Biochemist: A histidine on a helix stands out at this site, beside a proline-bearing loop and a short strand. The target is a tomato (Solanum lycopersicum) protein, the leucine-rich repeat-containing N-terminal plant-type domain-containing protein.

The target sequence is: MHVIALTDNYLTGNLPITICDHLPDLKGLYLCKNSLDGVIPPNLEKCRKLQKLELGDNEFIGTLPRELANLTALTYLYISDLHLEGEIPMEFGNLQKLHELDLAQNEVTGSVPHNIFNMSALQNIDFGENKLSGKQAAQPTPYKCTLLAKLRYLDHLNLS

The starting design, an 88-residue minibinder, is: MKKKKISFSEAKSEFEKYVEEHKLLDNKDQILLILMLFSQIGQTDDEEEKEKLKKIVLSVAKEMMKDKKDEELKKEFDEFVKKLLEGK

Predicted complex (target, then binder):
Amino acid sequence: MHVIALTDNYLTGNLPITICDHLPDLKGLYLCKNSLDGVIPPNLEKCRKLQKLELGDNEFIGTLPRELANLTALTYLYISDLHLEGEIPMEFGNLQKLHELDLAQNEVTGSVPHNIFNMSALQNIDFGENKLSGKQAAQPTPYKCTLLAKLRYLDHLNLS
Amino acid sequence: MKKKKISFSEAKSEFEKYVEEHKLLDNKDQILLILMLFSQIGQTDDEEEKEKLKKIVLSVAKEMMKDKKDEELKKEFDEFVKKLLEGK
């Protein structure tokens, strides 16, 4: 199984910490526009094939886990419009395949780590509407959490 | 396309009633994971992927019950989850 796409599904509670234990081949996790709460689990690092992670527009709290930087296949990270706090981990500069990084509308503090500006694949970045300090807080903000990716679904097929 | 499959809403409701009636609500991680997997099965159009997801649901359900002492409840729960996955 490569994709879980449950954007706008009225999910509540904490993101299951065992999700990657059961879905180790997951490439896309799209959970925007739910009511998920608690912390973003560091255990998401175990989904080593994950390319797209969208958790925006939920009730997540706490800090950004530095372990997300171990998702080296990641190309899209959308975690906007949450209640995140603390600083951006400098380890996020390790995400060398990342094209889009959206952290807008949180309570993130400190300054943007310098090495993020050296990420050569990064095309779109949004740190707007946070508590970031210094010159980095004045950067143009290009994007919003996408409500995303048309869920394709069919009615259930009979298995026999 | 008049298929008598249980929708995500129906499967979720039946599963939630069962876990409440049998006092299983303390397994929140496994409960939410199973509900997410039911929803994804309903949206999956590849039959091979559906079967993989169904096997994962059964695996999580067994994990949910592994420390329970009531062997009859374990059997009933396993059969209940299998019934939901068949989608009558």
């Amino acid at each position: 199984m490569h994709v879980i796409a449950l954007t706008d599904n009225y999910l509540t509670g904490n993101l299951p910490i065992t999700i990657c234990d059961h879905l180790p081949d997951l490439k896309g996790l799209y959970l925007c526009k739910n009511s998920l709460d608690g912390v973003i689990p560091p255990n998401l690092e175990k989904c080593r094939k994950l390319q797209k992670l969208e958790l925006g527009d939920n009730e997540f709290i706490g800090t950004l886990p530095r372990e997300l930087a171990n998702l080296t296949a990641l190309t899209y990270l959308y975690i906007s419009d949450l209640h995140l706090e603390g600083e951006i981990p400098m380890e996020f500069g390790n995400l060398q395949k990342l094209h889009e990084l959206d952290l807008a509308q949180n309570e993130v503090t400190g300054s943007v780590p310098h090495n993020i500006f050296n990420m050569s694949a990064l095309q779109n970045i949004d740190f707007g509407e946070n508590k970031l300090s210094g010159k980095q807080a004045a950067q143009p903000t290009p994007y919003k959490c996408t409500l995303l990716a048309k869920l394709r679904y069919l009615d259930h097929l009979n298995l026999s | 396309m008049k298929k008598k499959k249980i929708s995500f809403s129906e499967a979720k409701s039946e599963f939630e009633k069962y876990v409440e009636e049998h006092k299983l609500l303390d397994n929140k991680d496994q409960i939410l994971l199973i509900l997410m997997l039911f929803s994804q099965i309903g949206q999956t159009d590849d039959e091979e992927e559906k079967e993989k997801l169904k096997k994962i649901v059964l695996s999580v359900a067994k994990e949910m019950m592994k420390d329970k002492k009531d062997e009859e409840l374990k059997k009933e729960f396993d059969e209940f989850v299998k019934k939901l996955l068949e989608g009558k």

Structural biologist: Every structure here is a model, and every binding outcome a prediction rather than a measurement.

Biochemist: What is your verdict on p.Glu51Pro in the binder: a help, a hindrance, or neither?

Structural biologist: Neither, really, by prediction. Position 51, in helix 3, has no steady target contact as glutamate or proline. The binder shifts and its Gln43 loses a hydrogen bond to the target's Ala5 backbone, at no apparent cost. The starting design remains the running best.

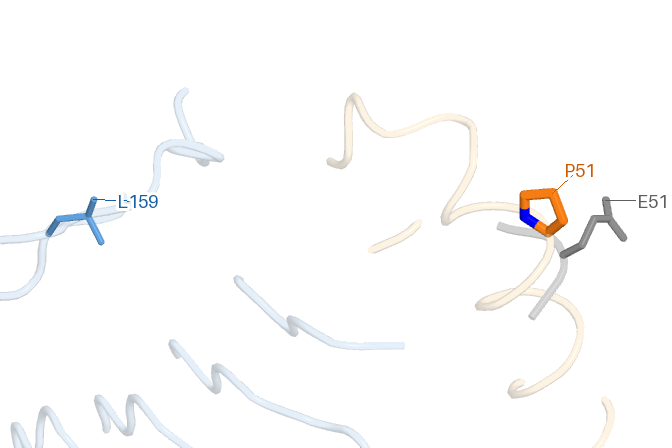
The p.Glu51Pro site with target Leu159, showing the old side chain in gray, the new in orange and target residues in blue. Here and below, any dashes link polar atoms that lie close in one sampled model; the text goes by what most predictions agree on, which may be fewer bonds.

Biochemist: Is the p.Lys50Asn mutant better, worse, or the same as the running best?

Structural biologist: Worse, as predicted binding goes. Neither side chain at this helix 3 position steadily touches the target, yet the binder moves. Its Phe8, Leu32 and Gln40 gain contacts, while its Asp29 loses hold of target Pro16, Ile17 and Thr18. That loss may outweigh the gains.

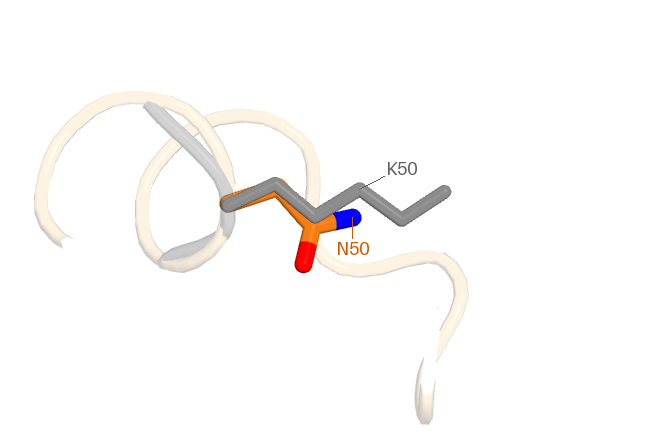
The p.Lys50Asn site, with the old binder superimposed on the new pose and no target residue close enough to draw.

Biochemist: Is p.Glu63Pro a gain or a loss, in your view?

Structural biologist: A large predicted loss. Binder Glu63, in helix 3, hydrogen-bonds to target His22, and the mutant cannot be placed reliably on the target. Proline removes the bonding carboxylate and may also distort the helix.

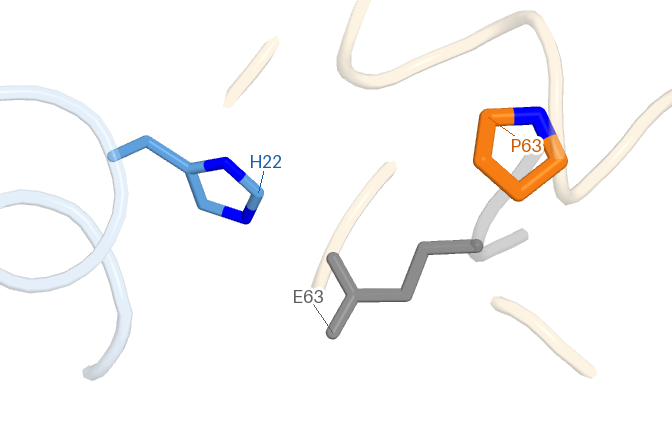
The p.Glu63Pro mutant laid onto the earlier pose, with target His22.

Biochemist: Does p.Asp29Gln help, hinder, or neither?

Structural biologist: It is predicted to hinder greatly. Binder Asp29, in helix 2, rests against target Pro16 and hydrogen-bonds to Thr18 and the Ile17 backbone. With glutamine, no convincing complex emerges. A longer, neutral side chain probably fits that loop less well than a short carboxylate.

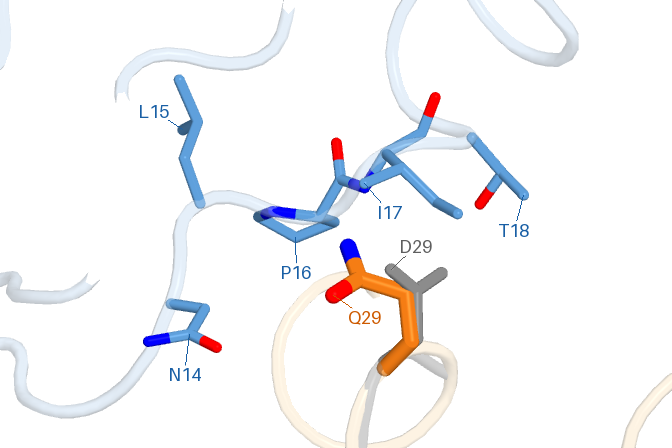
The p.Asp29Gln mutant laid onto the earlier pose, with target Asn14 through Thr18.

Biochemist: How does p.Lys54Thr compare with the running best?

Structural biologist: About the same in the predictions, so it is not kept. Neither lysine nor threonine engages the target steadily from this spot in helix 3, which fits the lack of effect.

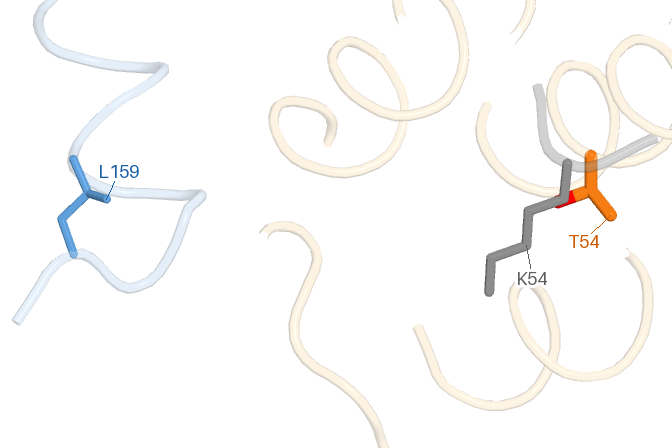
The p.Lys54Thr site with target Leu159.

Biochemist: Would you call p.Leu32Tyr a gain or a loss?

Structural biologist: A loss, as computed. Binder Leu32, in helix 2, lies against target Pro16. Tyrosine keeps that contact, reaches target Thr12, Asn14 and Leu36, and hydrogen-bonds to the Thr12 backbone. Elsewhere, binder Ile56 gains target Leu23, but binder Met36 and Gln43 lose target Leu11 and Ala5, respectively. The contacts alone don't explain the decline.

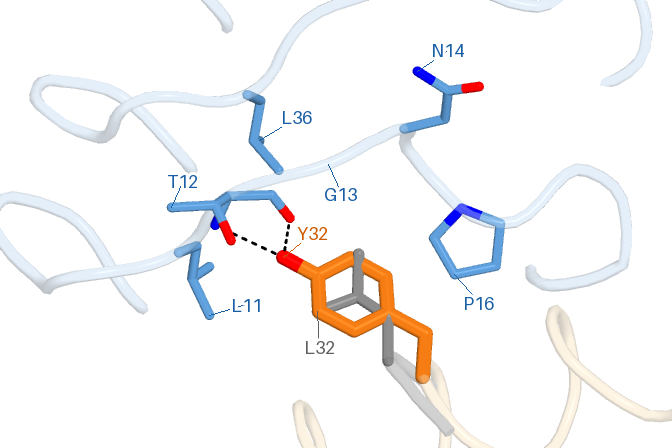
The p.Leu32Tyr site with target Thr12, Asn14, Pro16 and Leu36.

Biochemist: Your verdict on p.Gln40Asn: help, hindrance, or neither?

Structural biologist: A major predicted hindrance. Binder Gln40, in helix 2, packs against target Met1 and Ile4 and hydrogen-bonds to the Ala5 backbone. The mutant's placement is uncertain. Asparagine keeps the amide but is one methylene shorter, so it may fall short of the strand.

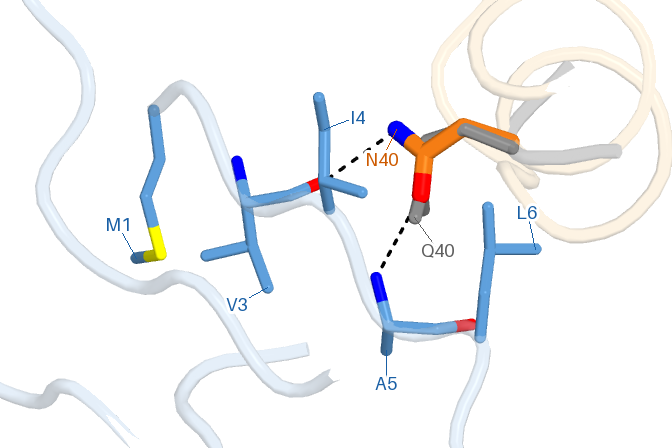
The p.Gln40Asn site with target Met1 and Val3 through Leu6.

Biochemist: Is p.Leu33Gln better, worse, or the same?

Structural biologist: Far worse, by prediction. Binder Leu33, in helix 2, nestles among target Pro16, Ile19 and His22, and the glutamine mutant has no dependable docking position. Burying a polar amide on that largely nonpolar patch is probably costly.

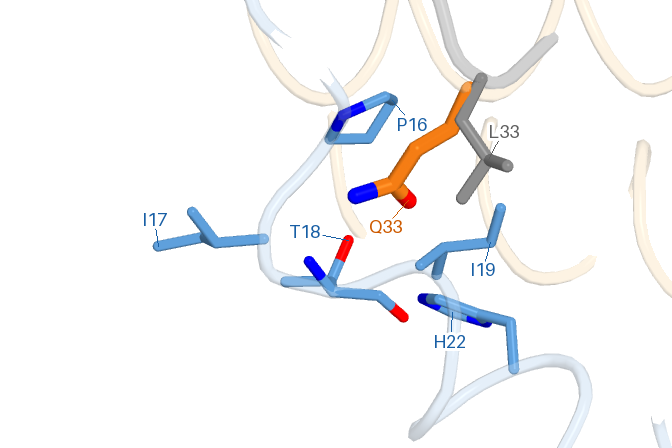
The p.Leu33Gln mutant laid onto the earlier pose, with target Pro16, Ile19 and His22.

Biochemist: Does p.Glu49Ile bring a gain or a loss?

Structural biologist: A modelled loss. Binder Glu49, in helix 3, only grazes target Met1, and isoleucine merely brushes Met1 and Tyr153. The binder shifts and its Gln43 loses the bond to target Ala5, but that also happens harmlessly with p.Glu51Pro, so the cause is unclear.

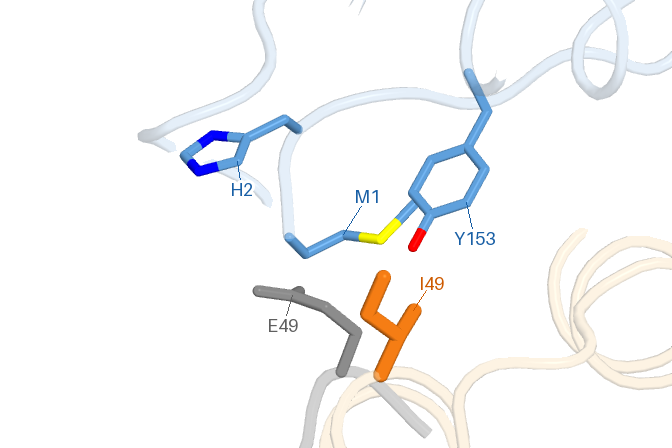
The p.Glu49Ile site with target Met1, His2 and Tyr153.

Biochemist: Is p.Leu33Ala a help, a hindrance, or neither?

Structural biologist: A severe hindrance to predicted binding, with no trustworthy complex. Alanine is nonpolar, but its methyl probably cannot span target Pro16, Ile19 and His22 as leucine does. Together with the glutamine result, this suggests the position needs both bulk and hydrophobicity.

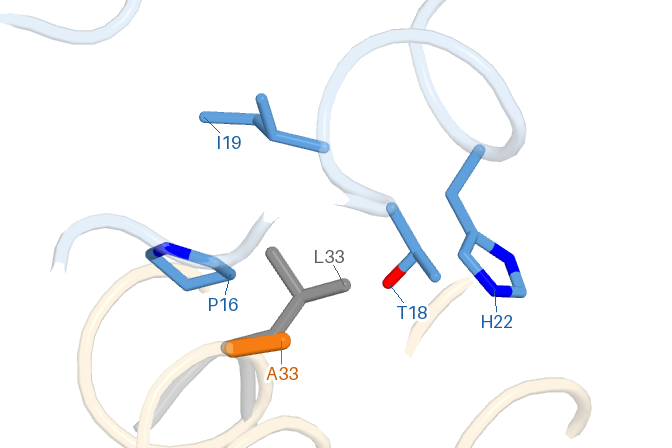
The p.Leu33Ala mutant laid onto the earlier pose, with target Pro16, Thr18, Ile19 and His22.

Biochemist: Where does p.Asp29Arg stand against the running best?

Structural biologist: It is predicted to be far worse, and its position on the target is unresolved. Arginine is long, positive and a hydrogen-bond donor, presumably a poor replacement for a compact acceptor beside target Ile17 and Thr18.

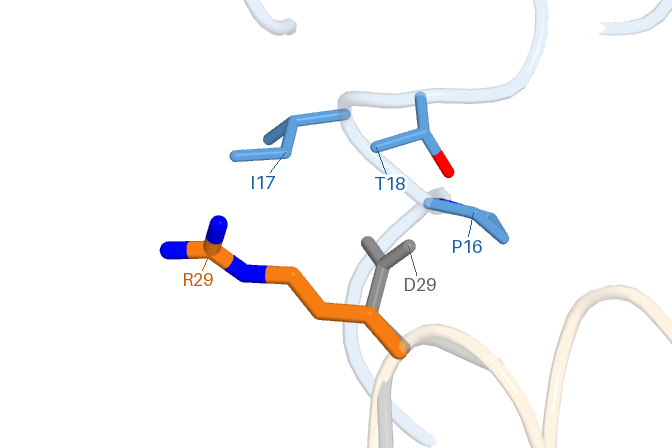
The p.Asp29Arg mutant laid onto the earlier pose, with target Pro16, Ile17 and Thr18.

Biochemist: And p.Asp29Asn, gain or loss?

Structural biologist: A large computed loss, again without a reliable complex. Asparagine nearly matches aspartate in size, so length alone cannot explain the results here. All three replacements remove the negative charge, suggesting that target Thr18 and the Ile17 backbone favor the carboxylate itself.

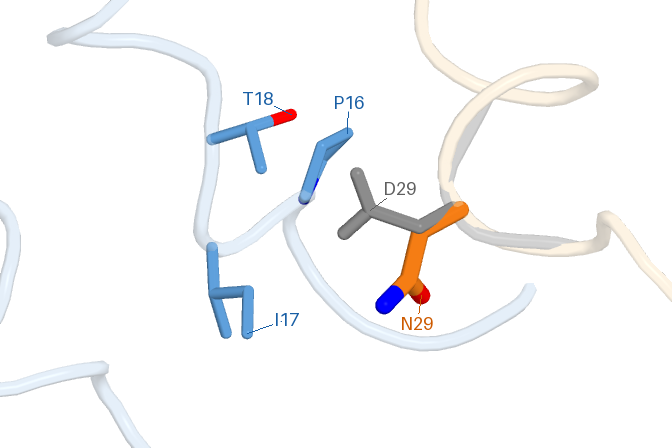
The p.Asp29Asn mutant laid onto the earlier pose, with target Pro16, Ile17 and Thr18.

Biochemist: Would p.Gln43Ile help, hinder, or neither?

Structural biologist: Neither, the predictions say, so glutamine stays. This helix 2 position trades its hydrogen bond to the target's Ala5 backbone for packing against target Leu154, and the binder shifts. Either the packing compensates or the bond contributes little.

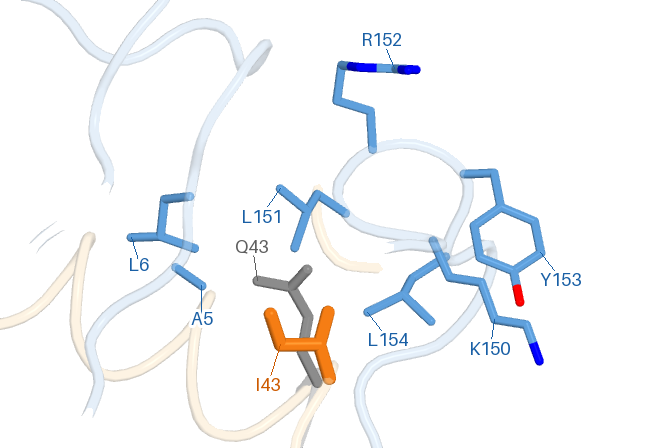
The p.Gln43Ile site with target Ala5, Leu6 and Lys150 through Leu154.

Biochemist: Is p.Asp45Val better, worse, or the same?

Structural biologist: Much the same, as modelled. Binder position 45 sits in a loop and makes no lasting target contact with either residue, so its charge seems unimportant here. The starting design is still the running best.

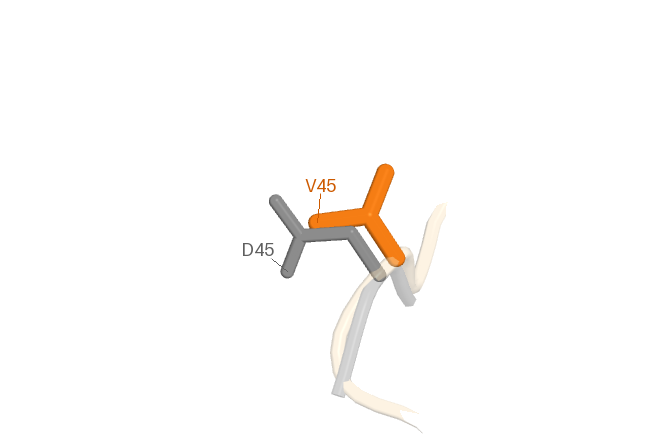
The p.Asp45Val site, with the old binder superimposed on the new pose and no target residue close enough to draw.

Biochemist: Do you see p.Leu32Asn as a gain or a loss?

Structural biologist: A large predicted gain, and it becomes the running best. Leucine's contact with target Pro16 gives way to a hydrogen bond with the target's Asn14 backbone. The binder shifts: its Met36 leaves target Leu11 and Pro16 and picks up Ile4, while its Gln43 bonds to target Asn9 instead of Ala5. Tyrosine also bonds to this loop's backbone without helping, so the benefit may come from a compact amide and the seating it allows.

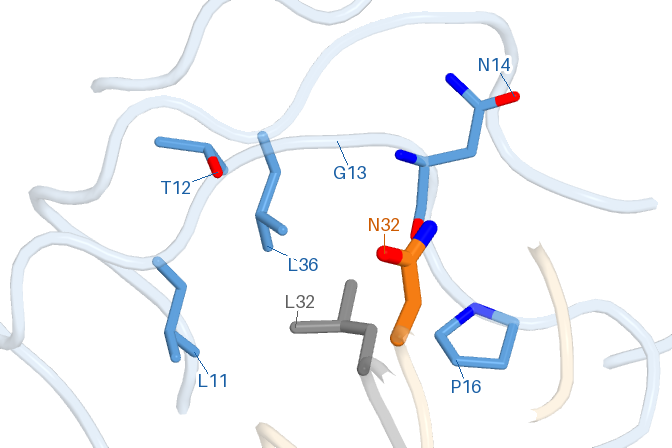
The p.Leu32Asn site with target Leu11 through Asn14, Pro16 and Leu36.

Biochemist: With binder Asn32 in place, is p.Glu63Ile a help, a hindrance, or neither?

Structural biologist: A major hindrance by prediction, so it is dropped. Isoleucine's side chain cannot hydrogen-bond to target His22, and no credible arrangement emerges. Since isoleucine suits helices far better than proline does, losing glutamate's interaction is the likelier common cause.

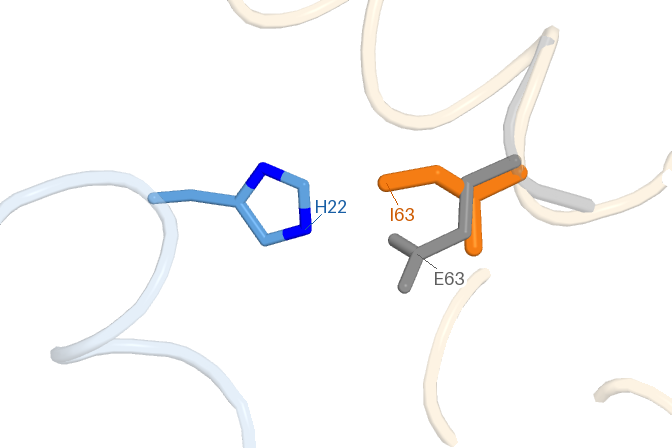
The p.Glu63Ile mutant laid onto the earlier pose, with target His22.

Biochemist: Is p.Ser39Ala better, worse, or the same as the running best?

Structural biologist: Better in predicted binding, and it is carried forward. Both serine and alanine sit against target Leu6 from helix 2, so the contact itself doesn't explain the gain. Plausibly, shedding the hydroxyl suits a nonpolar neighbor, and alanine also favors a helix.

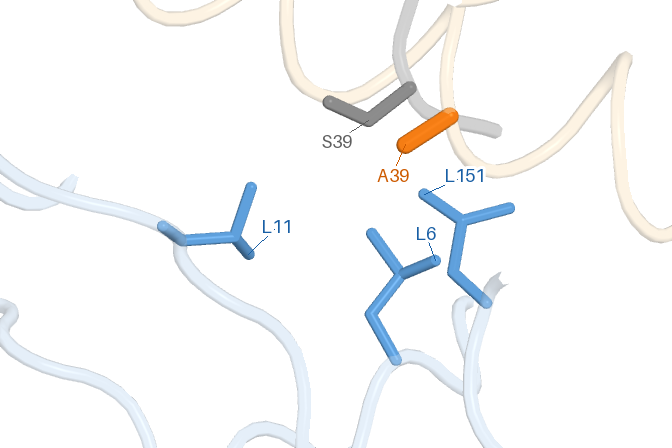
The p.Ser39Ala site with target Leu6, Leu11 and Leu151.

Biochemist: Which design is best overall?

Structural biologist: The p.Leu32Asn/p.Ser39Ala mutant, predicted to bind far better than the start, with a confidently modelled interface.

Its sequence is: MKKKKISFSEAKSEFEKYVEEHKLLDNKDQINLILMLFAQIGQTDDEEEKEKLKKIVLSVAKEMMKDKKDEELKKEFDEFVKKLLEGK

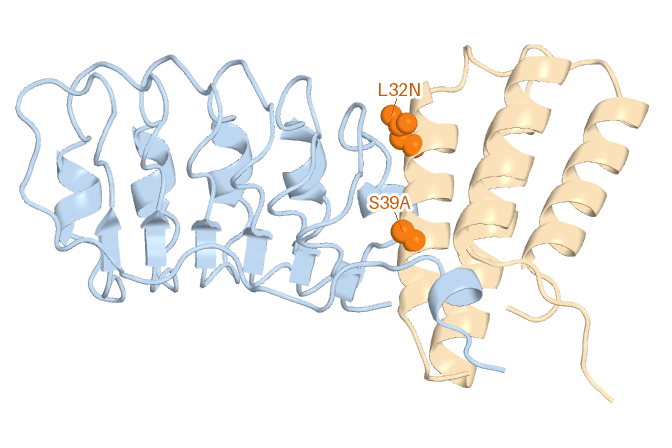
The whole final complex, with the target pale blue, the binder pale orange and the p.Leu32Asn/p.Ser39Ala side chains as orange spheres.

Biochemist: So what does this target want from a binder?

Structural biologist: The predictions favor an interface carried by helix 2. They favor aspartate at binder position 29 for target Ile17 and Thr18, a compact amide at 32 for the target's Asn14 backbone, and leucine's nonpolar bulk at 33 against target Pro16, Ile19 and His22. Further along, they favor alanine at 39 against target Leu6 and glutamine's reach at 40 for the target's Ala5 backbone. From helix 3, glutamate at 63 pairs with target His22.

Binder Met36, Leu53, Ile56 and Val60 add nonpolar packing, though no mutation tests them, and position 43 accepts glutamine or isoleucine. The predictions argue against removing the carboxylate at 29 or 63, shortening 40, making 33 small or polar, or putting tyrosine at 32. Mutations with little or no target contact bring no predicted benefit, and those at 49 and 50 carry a cost.